Substitutions in a nanobody against an sce7726 family protein

A phenylalanine sits in a short loop between helices of the target, an sce7726 family protein, offering an aromatic ring with charged residues nearby. The binder is a nanobody. All structures and binding changes here are computed rather than measured, and reflect how a structure prediction model rates each variant's interface.

Target sequence: MNKLDDKDIRAVLRKMVSAYKNARVFDEYTTYSGKSRADLVAINGHVNAFEIKSDYDSLNRLENQVREYDLNFERNCIVAGEKYIEEVSKIVPDHWGIIMARRNRENKVSLNYKRVAKLNPNLDFVSFTGLLESSKLRKIILDNNFYAKAGLNRDAVNGMFKYDLIAYLDSKLSRYQKSTLKGVIRAKLKEE

Starting nanobody: EVQLVESGGGLVQPGGSLTLSCAASGFTISSYNMAWYRQAPGKKRELVAGVNKDGRGFYMDSVKGRFTISRDNAKNSVYLQMNSLRAEDTAVYYCAARKDSDSPPAYWGQGTLVTVSS

Computed backbone of the complex, before any changes:
């Protein structure tokens, strides 16, 4: 059996996630900090990130990638070759999905869920909100009156450094208000 | 060498006034958004007020109506007029320069201490 490489797995994964109705798929999606880049992100409701570990990859960076992904994405999934499934199951948290990649009898790559991803309990509001481009984020905040709920004026929203704006909202908005804002953000991330 | 140098800090009684100055050298502030931050003991550094390239100022609610930020591009300087000072305004005040709203501050000053106490 030939080893599974990243390209083989990625092609099948993209096809699988693109089959969802109204899904938008992104390659090489950079995290807010810029420290990591998700192999694939699919948005059909929540923001779903996928990390691919082919037969040619090591798992040395996986713990750091897990931490970074959990700051940024609403559902996270590891896609790994059969040889890695038991090891990745010990490394990724219980809320991560696990997809096994293997070649079938026809020597075609197949993907099988070992575990479906749960909603990420460790999502960082600042990192998730920061994924959205600044002008679009400021427009959302202004158009949906999040600034008024946080005690900001329009000039402050347009004038604050993005990180300061997001950190301020994090400190002032209620859990419900943050959940509402995240919903508008994920819809906007799907568009671009 | 790029520098931002704050001055004008000091001890003042509650209800008093101070003017902070921030003189820039090594770059021209005309293409930068300028801001004042402050850090009180045991607290995180927080934004106080800013003034954009176009001269439009903005203020956090804690200082709105009491503080006025201004810029003088000809003098390469930014000012913070602080009126009706309160004990909670006690902090080290920092001047900062940002290229735009999406960039972290490129330059910081060393800070000037303001103490509001009887």
């Amino acid at each position: 059996m030939n080893k599974l490489d990243d390209k083989d797995i990625r092609a099948v994964l993209r096809k699988m996630v693109s089959a969802y109705k109204n899904a938008r798929v992104f390659d090489e999606y950079t995290t807010y900090s810029g420290k990591s880049r998700a192999d694939l992100v699919a948005i059909n409701g929540h923001v779903n990130a996928f990390e691919i570990k082919s037969d040619y990859d090591s798992l040395n960076r996986l713990e750091n990638q897990v931490r970074e992904y959990d700051l940024n994405f609403e559902r996270n999934c590891i896609v790994a070759g059969e040889k890695y499934i038991e090891e990745v199951s010990k490394i990724v948290p219980d809320h991560w999905g696990i997809i096994m990649a293997r070649r079938n009898r026809e020597n075609k790559v197949s993907l099988n869920y070992k575990r479906v991803a749960k909603l990420n309990p460790n999502l960082d509001f600042v990192s998730f909100t920061g994924l959205l481009e600044s002008s679009k984020l400021r427009k959302i905040i202004l158009d949906n009156n999040f600034y008024a709920k946080a005690g900001l004026n329009r000039d402050a929203v347009n004038g604050m450094f993005k990180y300061d704006l997001i950190a301020y909202l994090d400190s002032k908005l209620s859990r419900y208000q943050k959940s509402t804002l995240k919903g508008v953000i994920r819809a906007k991330l799907k568009e671009e | 060498e790029v520098q931002l140098v704050e001055s004008g800090g000091g001890l003042v009684q509650p209800g008093g006034s101070l003017t902070l100055s921030c003189a820039a050298s090594g770059f021209t502030i005309s293409s930068y958004n300028m801001a004042w931050y402050r850090q009180a003991p045991g607290k995180k550094r927080e934004l106080v007020a800013g003034v954009n390239k176009d001269g439009r100022g903005f203020y956090m609610d804690s200082v709105k109506g009491r503080f006025t930020i201004s810029r003088d591009n000809a003098k390469n300087s930014v000012y913070l007029q602080m009126n009706s000072l309160r004990a909670e305004d006690t902090a080290v005040y920092y001047c900062a320069a940002r290229k735009d709203s999406d960039s972290p501050p490129a330059y910081w000053g060393q800070g000037t201490l303001v103490t509001v106490s009887s």

Numbering is sequential along each chain, with no antibody scheme applied. Each variant is made from the incumbent, the best design so far, and compared with it.

Binder Pro104, in CDR3, rests against target Phe161. Does Pro104Val leave binding better or worse than in the starting design?

Prediction: Worse, so the starting design remains the incumbent. The variant cannot be placed reliably on the target, so its contacts are unknown. Proline's rigid ring may help shape the loop.

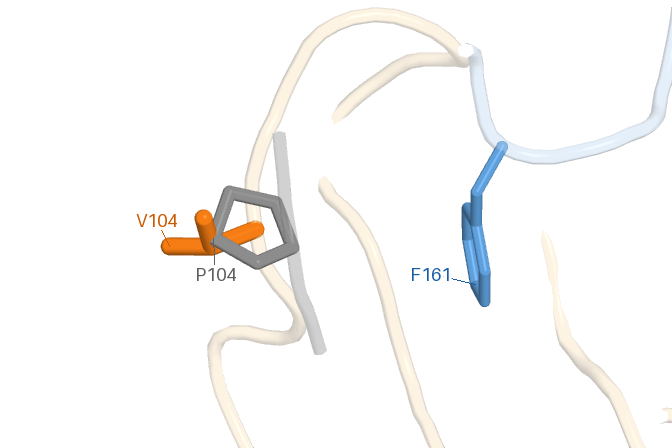
Pro104Val beside target Phe161, with the old side chain gray, the new one orange and the target's residues blue. Dashes in these pictures mark polar contacts in a single prediction; the description keeps to bonds found in a majority of the models.

Binder Asn33, in CDR1, has no steady contact. Ser101, in CDR3, hydrogen-bonds to the backbone of target Asn158 and, through its own backbone, to target Arg138 and Lys162. What is the likely effect of Asn33His + Ser101Arg?

Prediction: A gain in binding, and both substitutions are carried forward. Arg101 keeps those bonds and lies against target Arg138 despite their like charges, while His33 finds no steady partner. The added packing may help, but this variant cannot divide the credit.

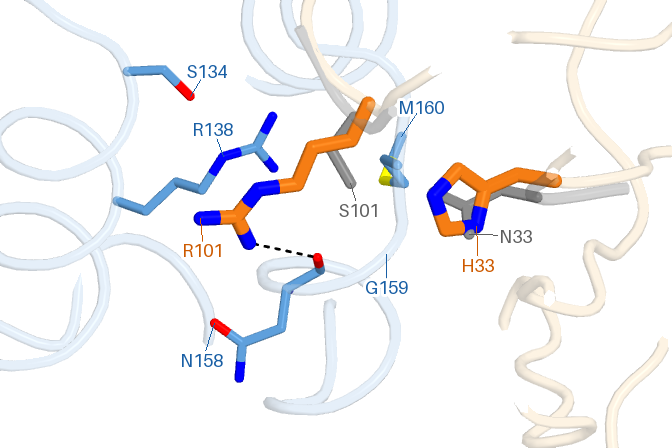
Asn33His + Ser101Arg, with target Ser134, Arg138 and Asn158.

Binder Phe58, in CDR2, covers target Asp155, Ala156, Gly159 and Met160, and binder Arg101 engages target Arg138, Asn158 and Lys162. Would skipping Phe58Trp + Arg101Val mean missing a better binder?

Prediction: No, it binds about the same, and the incumbent stays. Trp58 covers the same patch. Val101 gives up the bond to target Asn158 but touches Gly159, and binder Asn52 and Lys64 gain hydrogen bonds to the target backbone. The gains and losses may cancel.

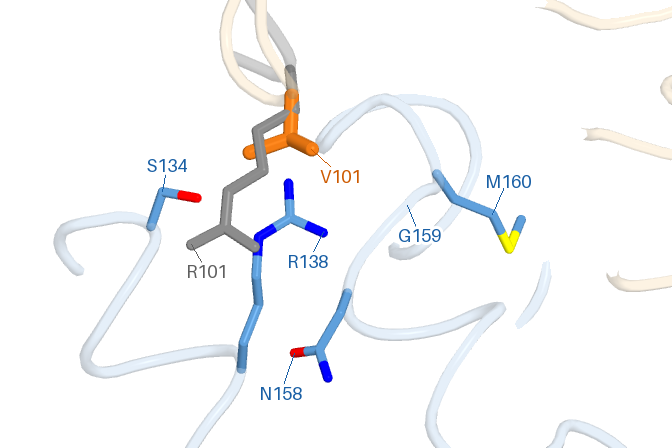
Arg101Val, with target Arg138, Asn158 and Gly159.

Binder Arg101 leans on target Arg138 and bonds to Asn158. If Arg101Ser were the only difference from the incumbent, would binding remain the same?

Prediction: No, it would decrease, so arginine stays. No dependable pose emerges, but this reversion isolates position 101: with His33 present, arginine outperforms serine, perhaps because serine offers so little surface for packing.

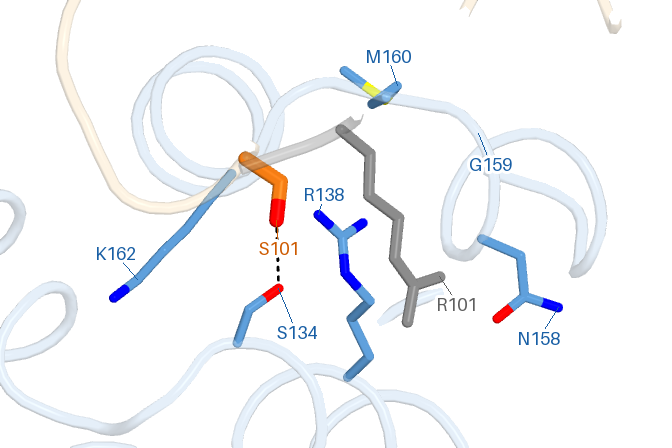
Arg101Ser, with target Arg138, Asn158 and Lys162.

Binder Asp102, in CDR3, hydrogen-bonds to target Ser134 and forms a salt bridge with target Arg138. With Asp102Ser, does the nanobody bind the target better or worse than the incumbent does?

Prediction: Worse, and aspartate is retained. Serine keeps the hydrogen bond but loses the salt bridge, and new packing of binder Arg101 against target Asn158 does not compensate. A negative charge probably suits a spot where binder and target arginines lie close together.

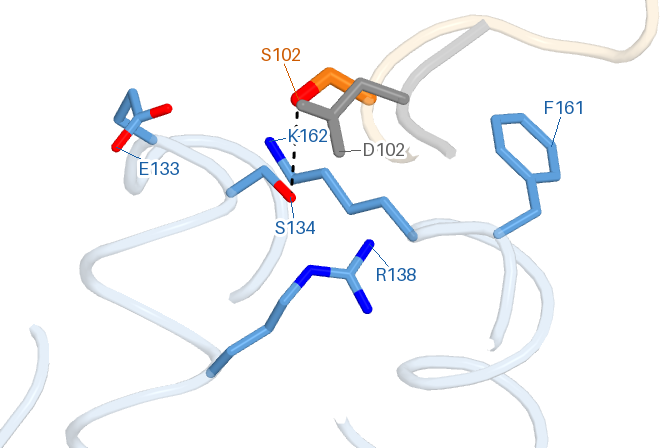
Asp102Ser, with target Glu133, Ser134 and Arg138.

Binder Phe58 still covers the target patch around Ala156 and Met160, and binder Arg101 still meets target Arg138, Asn158 and Lys162. What is Phe58Leu + Arg101Tyr likely to do?

Prediction: Cause a large loss in binding, so neither is kept. There is no trustworthy pose to explain it. Leucine may cover too little of the patch, or tyrosine's ring may fit poorly, but the two effects cannot be separated.

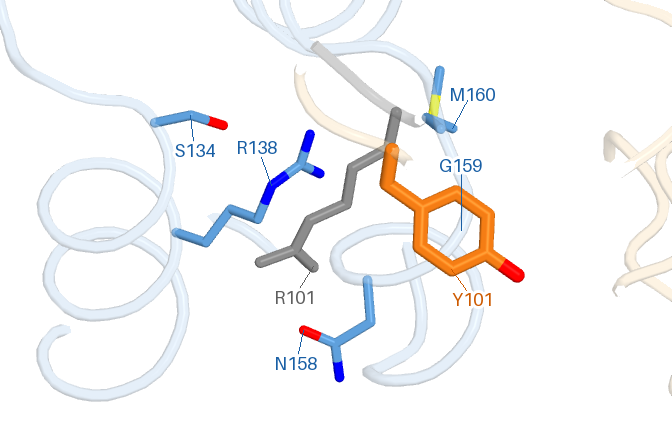
Arg101Tyr, with target Ser134, Arg138 and Asn158.

Binder Arg98, in CDR3, hydrogen-bonds to the backbone of target Gly159 and touches target Phe161. Would dropping Arg98His from the panel mean missing a better binder?

Prediction: Yes, it binds better and becomes the incumbent. His98 loses the hydrogen bond but stays against target Phe161, now joined by binder His33 and Ala35, and the backbone of binder Tyr59 bonds to target Asn153. Binder Pro104 leaves the ring, and binder Arg101 no longer presses against target Arg138. The compact histidine may let the binder close more snugly around the phenylalanine.

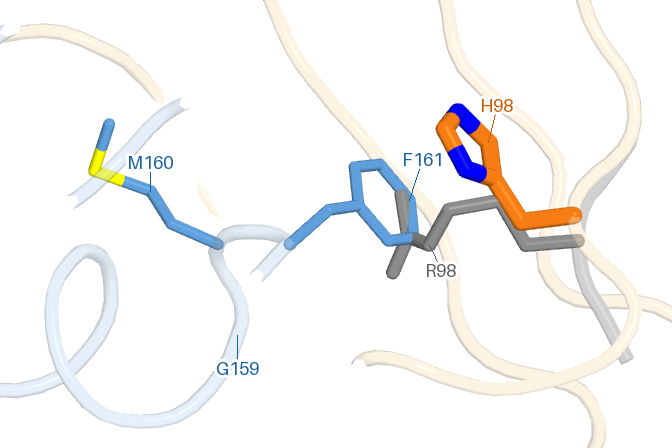
Arg98His, with target Gly159, Met160 and Phe161.

Binder His98 now sits against target Phe161. With His98Met as the only change, would binding stay the same?

Prediction: Yes, about the same, so histidine remains. Methionine only grazes the ring, and binder His33, Ala35 and Arg101 lose contact with it. Binder Pro104 returns to it, however, and Arg101 settles against target Arg138 and Asn158. One set of contacts seems to stand in for the other.

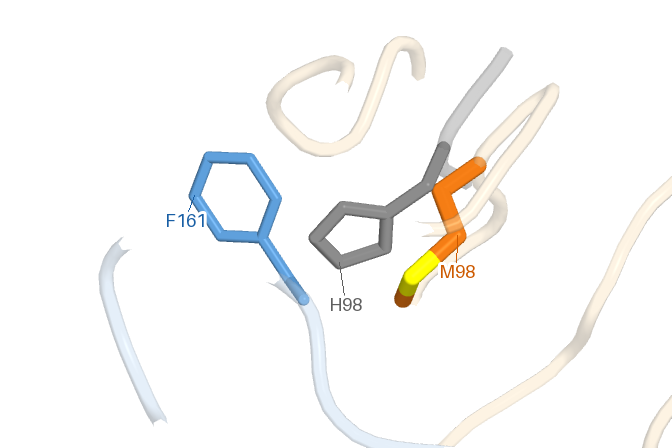
His98Met, with target Phe161.

Binder Phe58 lies across target Asp155, Ala156, Gly159 and Met160. Does the Phe58Arg variant bind the target better or worse than the incumbent?

Prediction: Better, and it is carried forward. The binder shifts its pose, with Arg58 lying against target Phe161 and forming a salt bridge to target Asp164. In the binder's framework, Tyr37 meets target Tyr163 and Lys44 pairs with target Asp170, while Ala35, Leu47 and Tyr59 lose their contacts with target Phe161, Met160 and Asn153, respectively. Arginine can suit both an aromatic ring and a carboxylate, though the gain probably reflects the whole rearrangement.

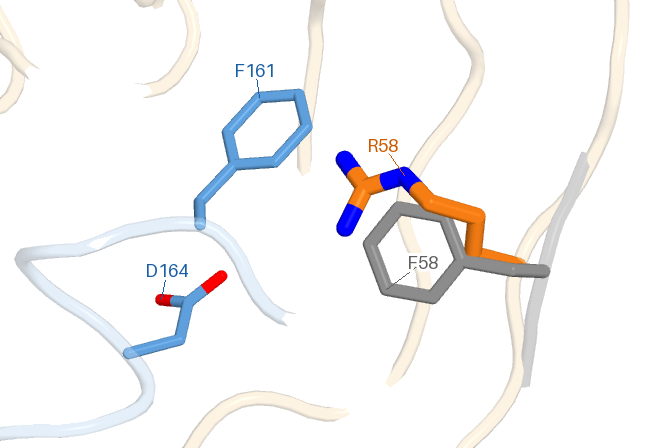
Phe58Arg, with the old binder laid onto the new pose beside target Phe161 and Asp164.

Binder Arg101 now bonds to the target backbone at Asn158, Gly159, Met160 and Lys162 and touches Phe161. Binder Pro105, also in CDR3, rests on target Tyr163. What is the likely effect of Arg101Tyr + Pro105Leu?

Prediction: A large loss in binding, leaving the incumbent in place. The variant has no reliable pose. Tyrosine probably cannot reproduce arginine's array of hydrogen bonds, and leucine may loosen the loop. Both this and the earlier Tyr101 variant fare badly, but each carries a second substitution.

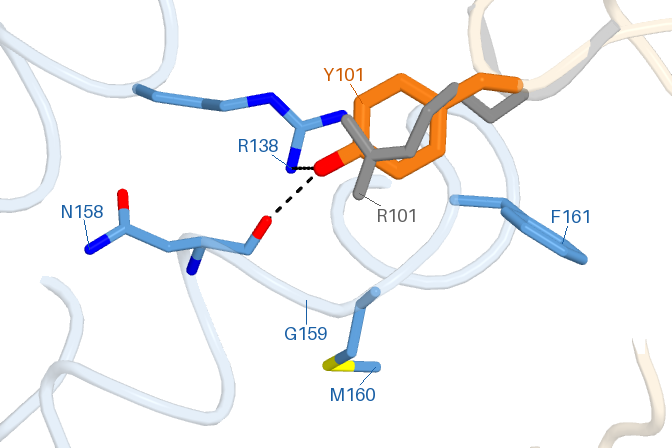
Arg101Tyr, with target Asn158, Gly159, Met160 and Phe161.

In the shifted pose, binder Pro104 touches target Tyr32 and Ser33. Would leaving out Pro104Leu mean missing a better binder?

Prediction: No, binding declines, and proline stays. Leucine keeps both contacts and adds target Tyr163, but binder Arg58 loses its salt bridge to target Asp164. Since valine was also unfavorable here, proline's restraint on the backbone may matter more than extra hydrophobic contact.

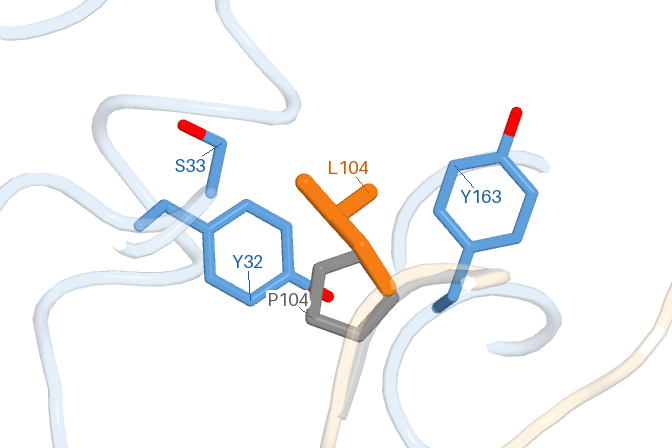
Pro104Leu, with target Tyr32, Ser33 and Tyr163.

Binder His98 now contacts both Phe161 and Tyr163 of the target. If His98Val were the only difference, would binding be unchanged?

Prediction: Yes, roughly, and the incumbent stands. Valine holds on to target Phe161 but not Tyr163, which suggests that modest packing is enough here. The salt bridge from binder Arg58 to target Asp164 also disappears, so its loss alone is unlikely to explain the Pro104Leu result.

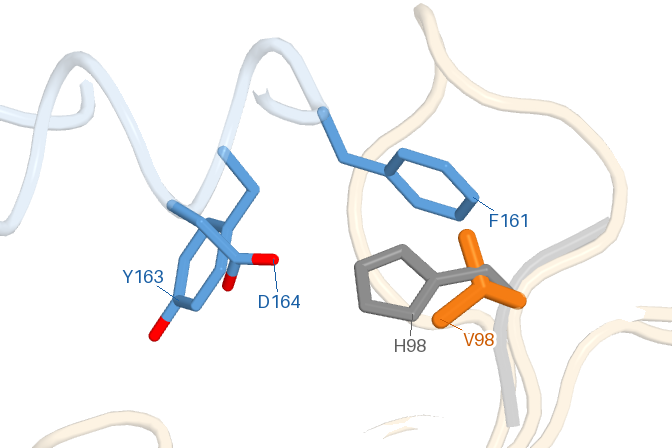
His98Val, with target Phe161, Tyr163 and Asp164.

Binder His33 reaches from CDR1 to lie against target Phe161. Does His33Gly leave binding better or worse than the incumbent's?

Prediction: Far worse, so histidine is kept. Glycine hardly reaches the ring. Binder Arg58 also slips off it toward target Gly159, and binder Lys44 loses its packing against target Asp170. Although His33 had no steady contact when introduced, it now appears to form a wall of the pocket around the phenylalanine. Glycine may also make CDR1 too flexible.

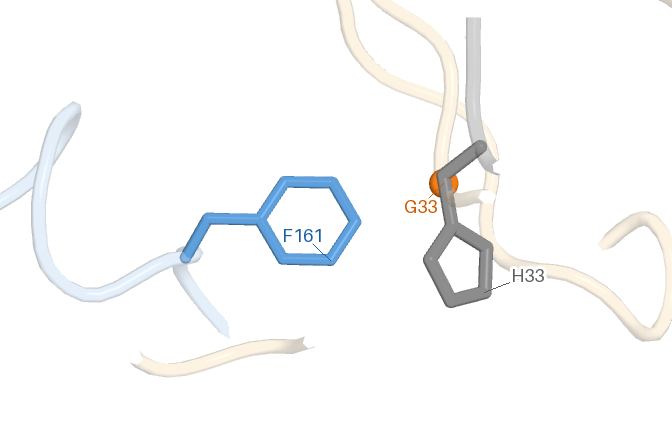
His33Gly, with target Phe161.

Binder Ser31, in CDR1, has no lasting contact, while binder Arg58 engages target Phe161 and Asp164. What is the likely result of Ser31Thr + Arg58Tyr?

Prediction: A large loss in binding, and neither is adopted. Thr31 has no steady partner either. The pose shifts, with Tyr58 covering the patch that Phe58 once occupied and bonding to the backbone of target Gly159. Contacts with target Met160 and Asn153 return, but binder Tyr37 and Lys44 let go of target Tyr163 and Asp170. Position 58 is the likelier cause, though it is not isolated.

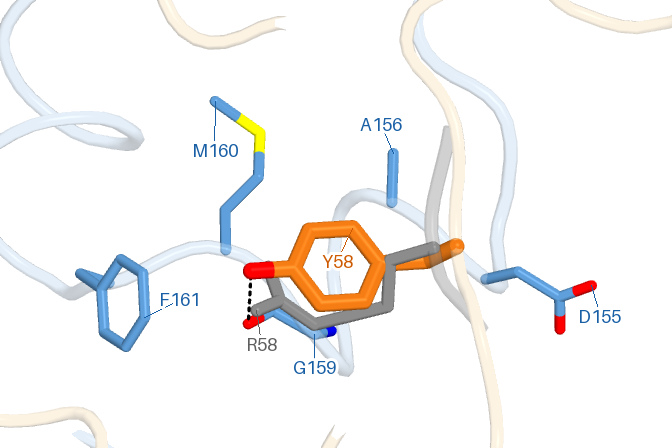
Arg58Tyr, with the old binder laid onto the new pose beside target Asp155, Ala156, Gly159, Met160 and Phe161.

In the binder's CDR2, Asn52 just brushes target Phe161, while Arg58 lies against that ring and pairs with target Asp164. Would passing over Asn52Ile + Arg58Ile mean missing a better binder?

Prediction: No, binding falls sharply, and the incumbent stays. Ile52 makes fuller contact with the ring, but Ile58 loses both of arginine's partners and only skims target Gly159. A short, uncharged side chain at 58 plausibly costs more than Ile52 returns, although either substitution could contribute.

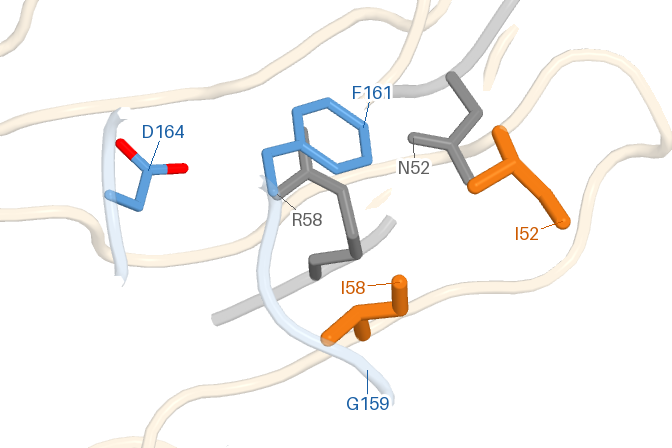
Asn52Ile + Arg58Ile, with target Gly159, Phe161 and Asp164.

The best design overall carries Asn33His + Phe58Arg + Arg98His + Ser101Arg. It is predicted to bind far better than the start, and its interface is modelled with confidence.

Final nanobody: EVQLVESGGGLVQPGGSLTLSCAASGFTISSYHMAWYRQAPGKKRELVAGVNKDGRGRYMDSVKGRFTISRDNAKNSVYLQMNSLRAEDTAVYYCAAHKDRDSPPAYWGQGTLVTVSS

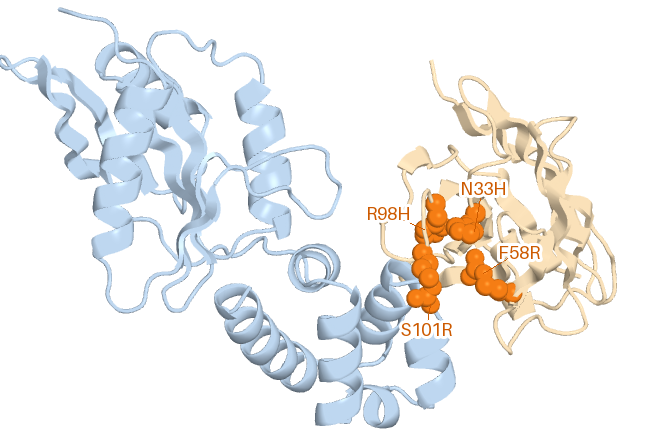
The whole final complex, with the target pale blue, the binder pale orange and the side chains that differ from the start as orange spheres.

The predictions favor a binder that surrounds target Phe161, here with His33, Arg58, His98 and Arg101. Position 33 seems to need a side chain that reaches the ring. Position 58 does best with arginine, whose pose also brings binder Tyr37 to target Tyr163 and binder Lys44 to target Asp170. Position 98 is more tolerant: histidine beats arginine, and methionine or valine does about as well as histidine.

Along the rest of CDR3, the predictions favor a long hydrogen-bond donor at 101 for the target's backbone, a negative charge at 102 for target Arg138, and proline at 104. They disfavor glycine at 33, serine at 101 or 102, and valine or leucine at 104. Tyrosine at 101 and leucine, isoleucine or tyrosine at 58 also look best avoided, though that evidence comes only from paired substitutions.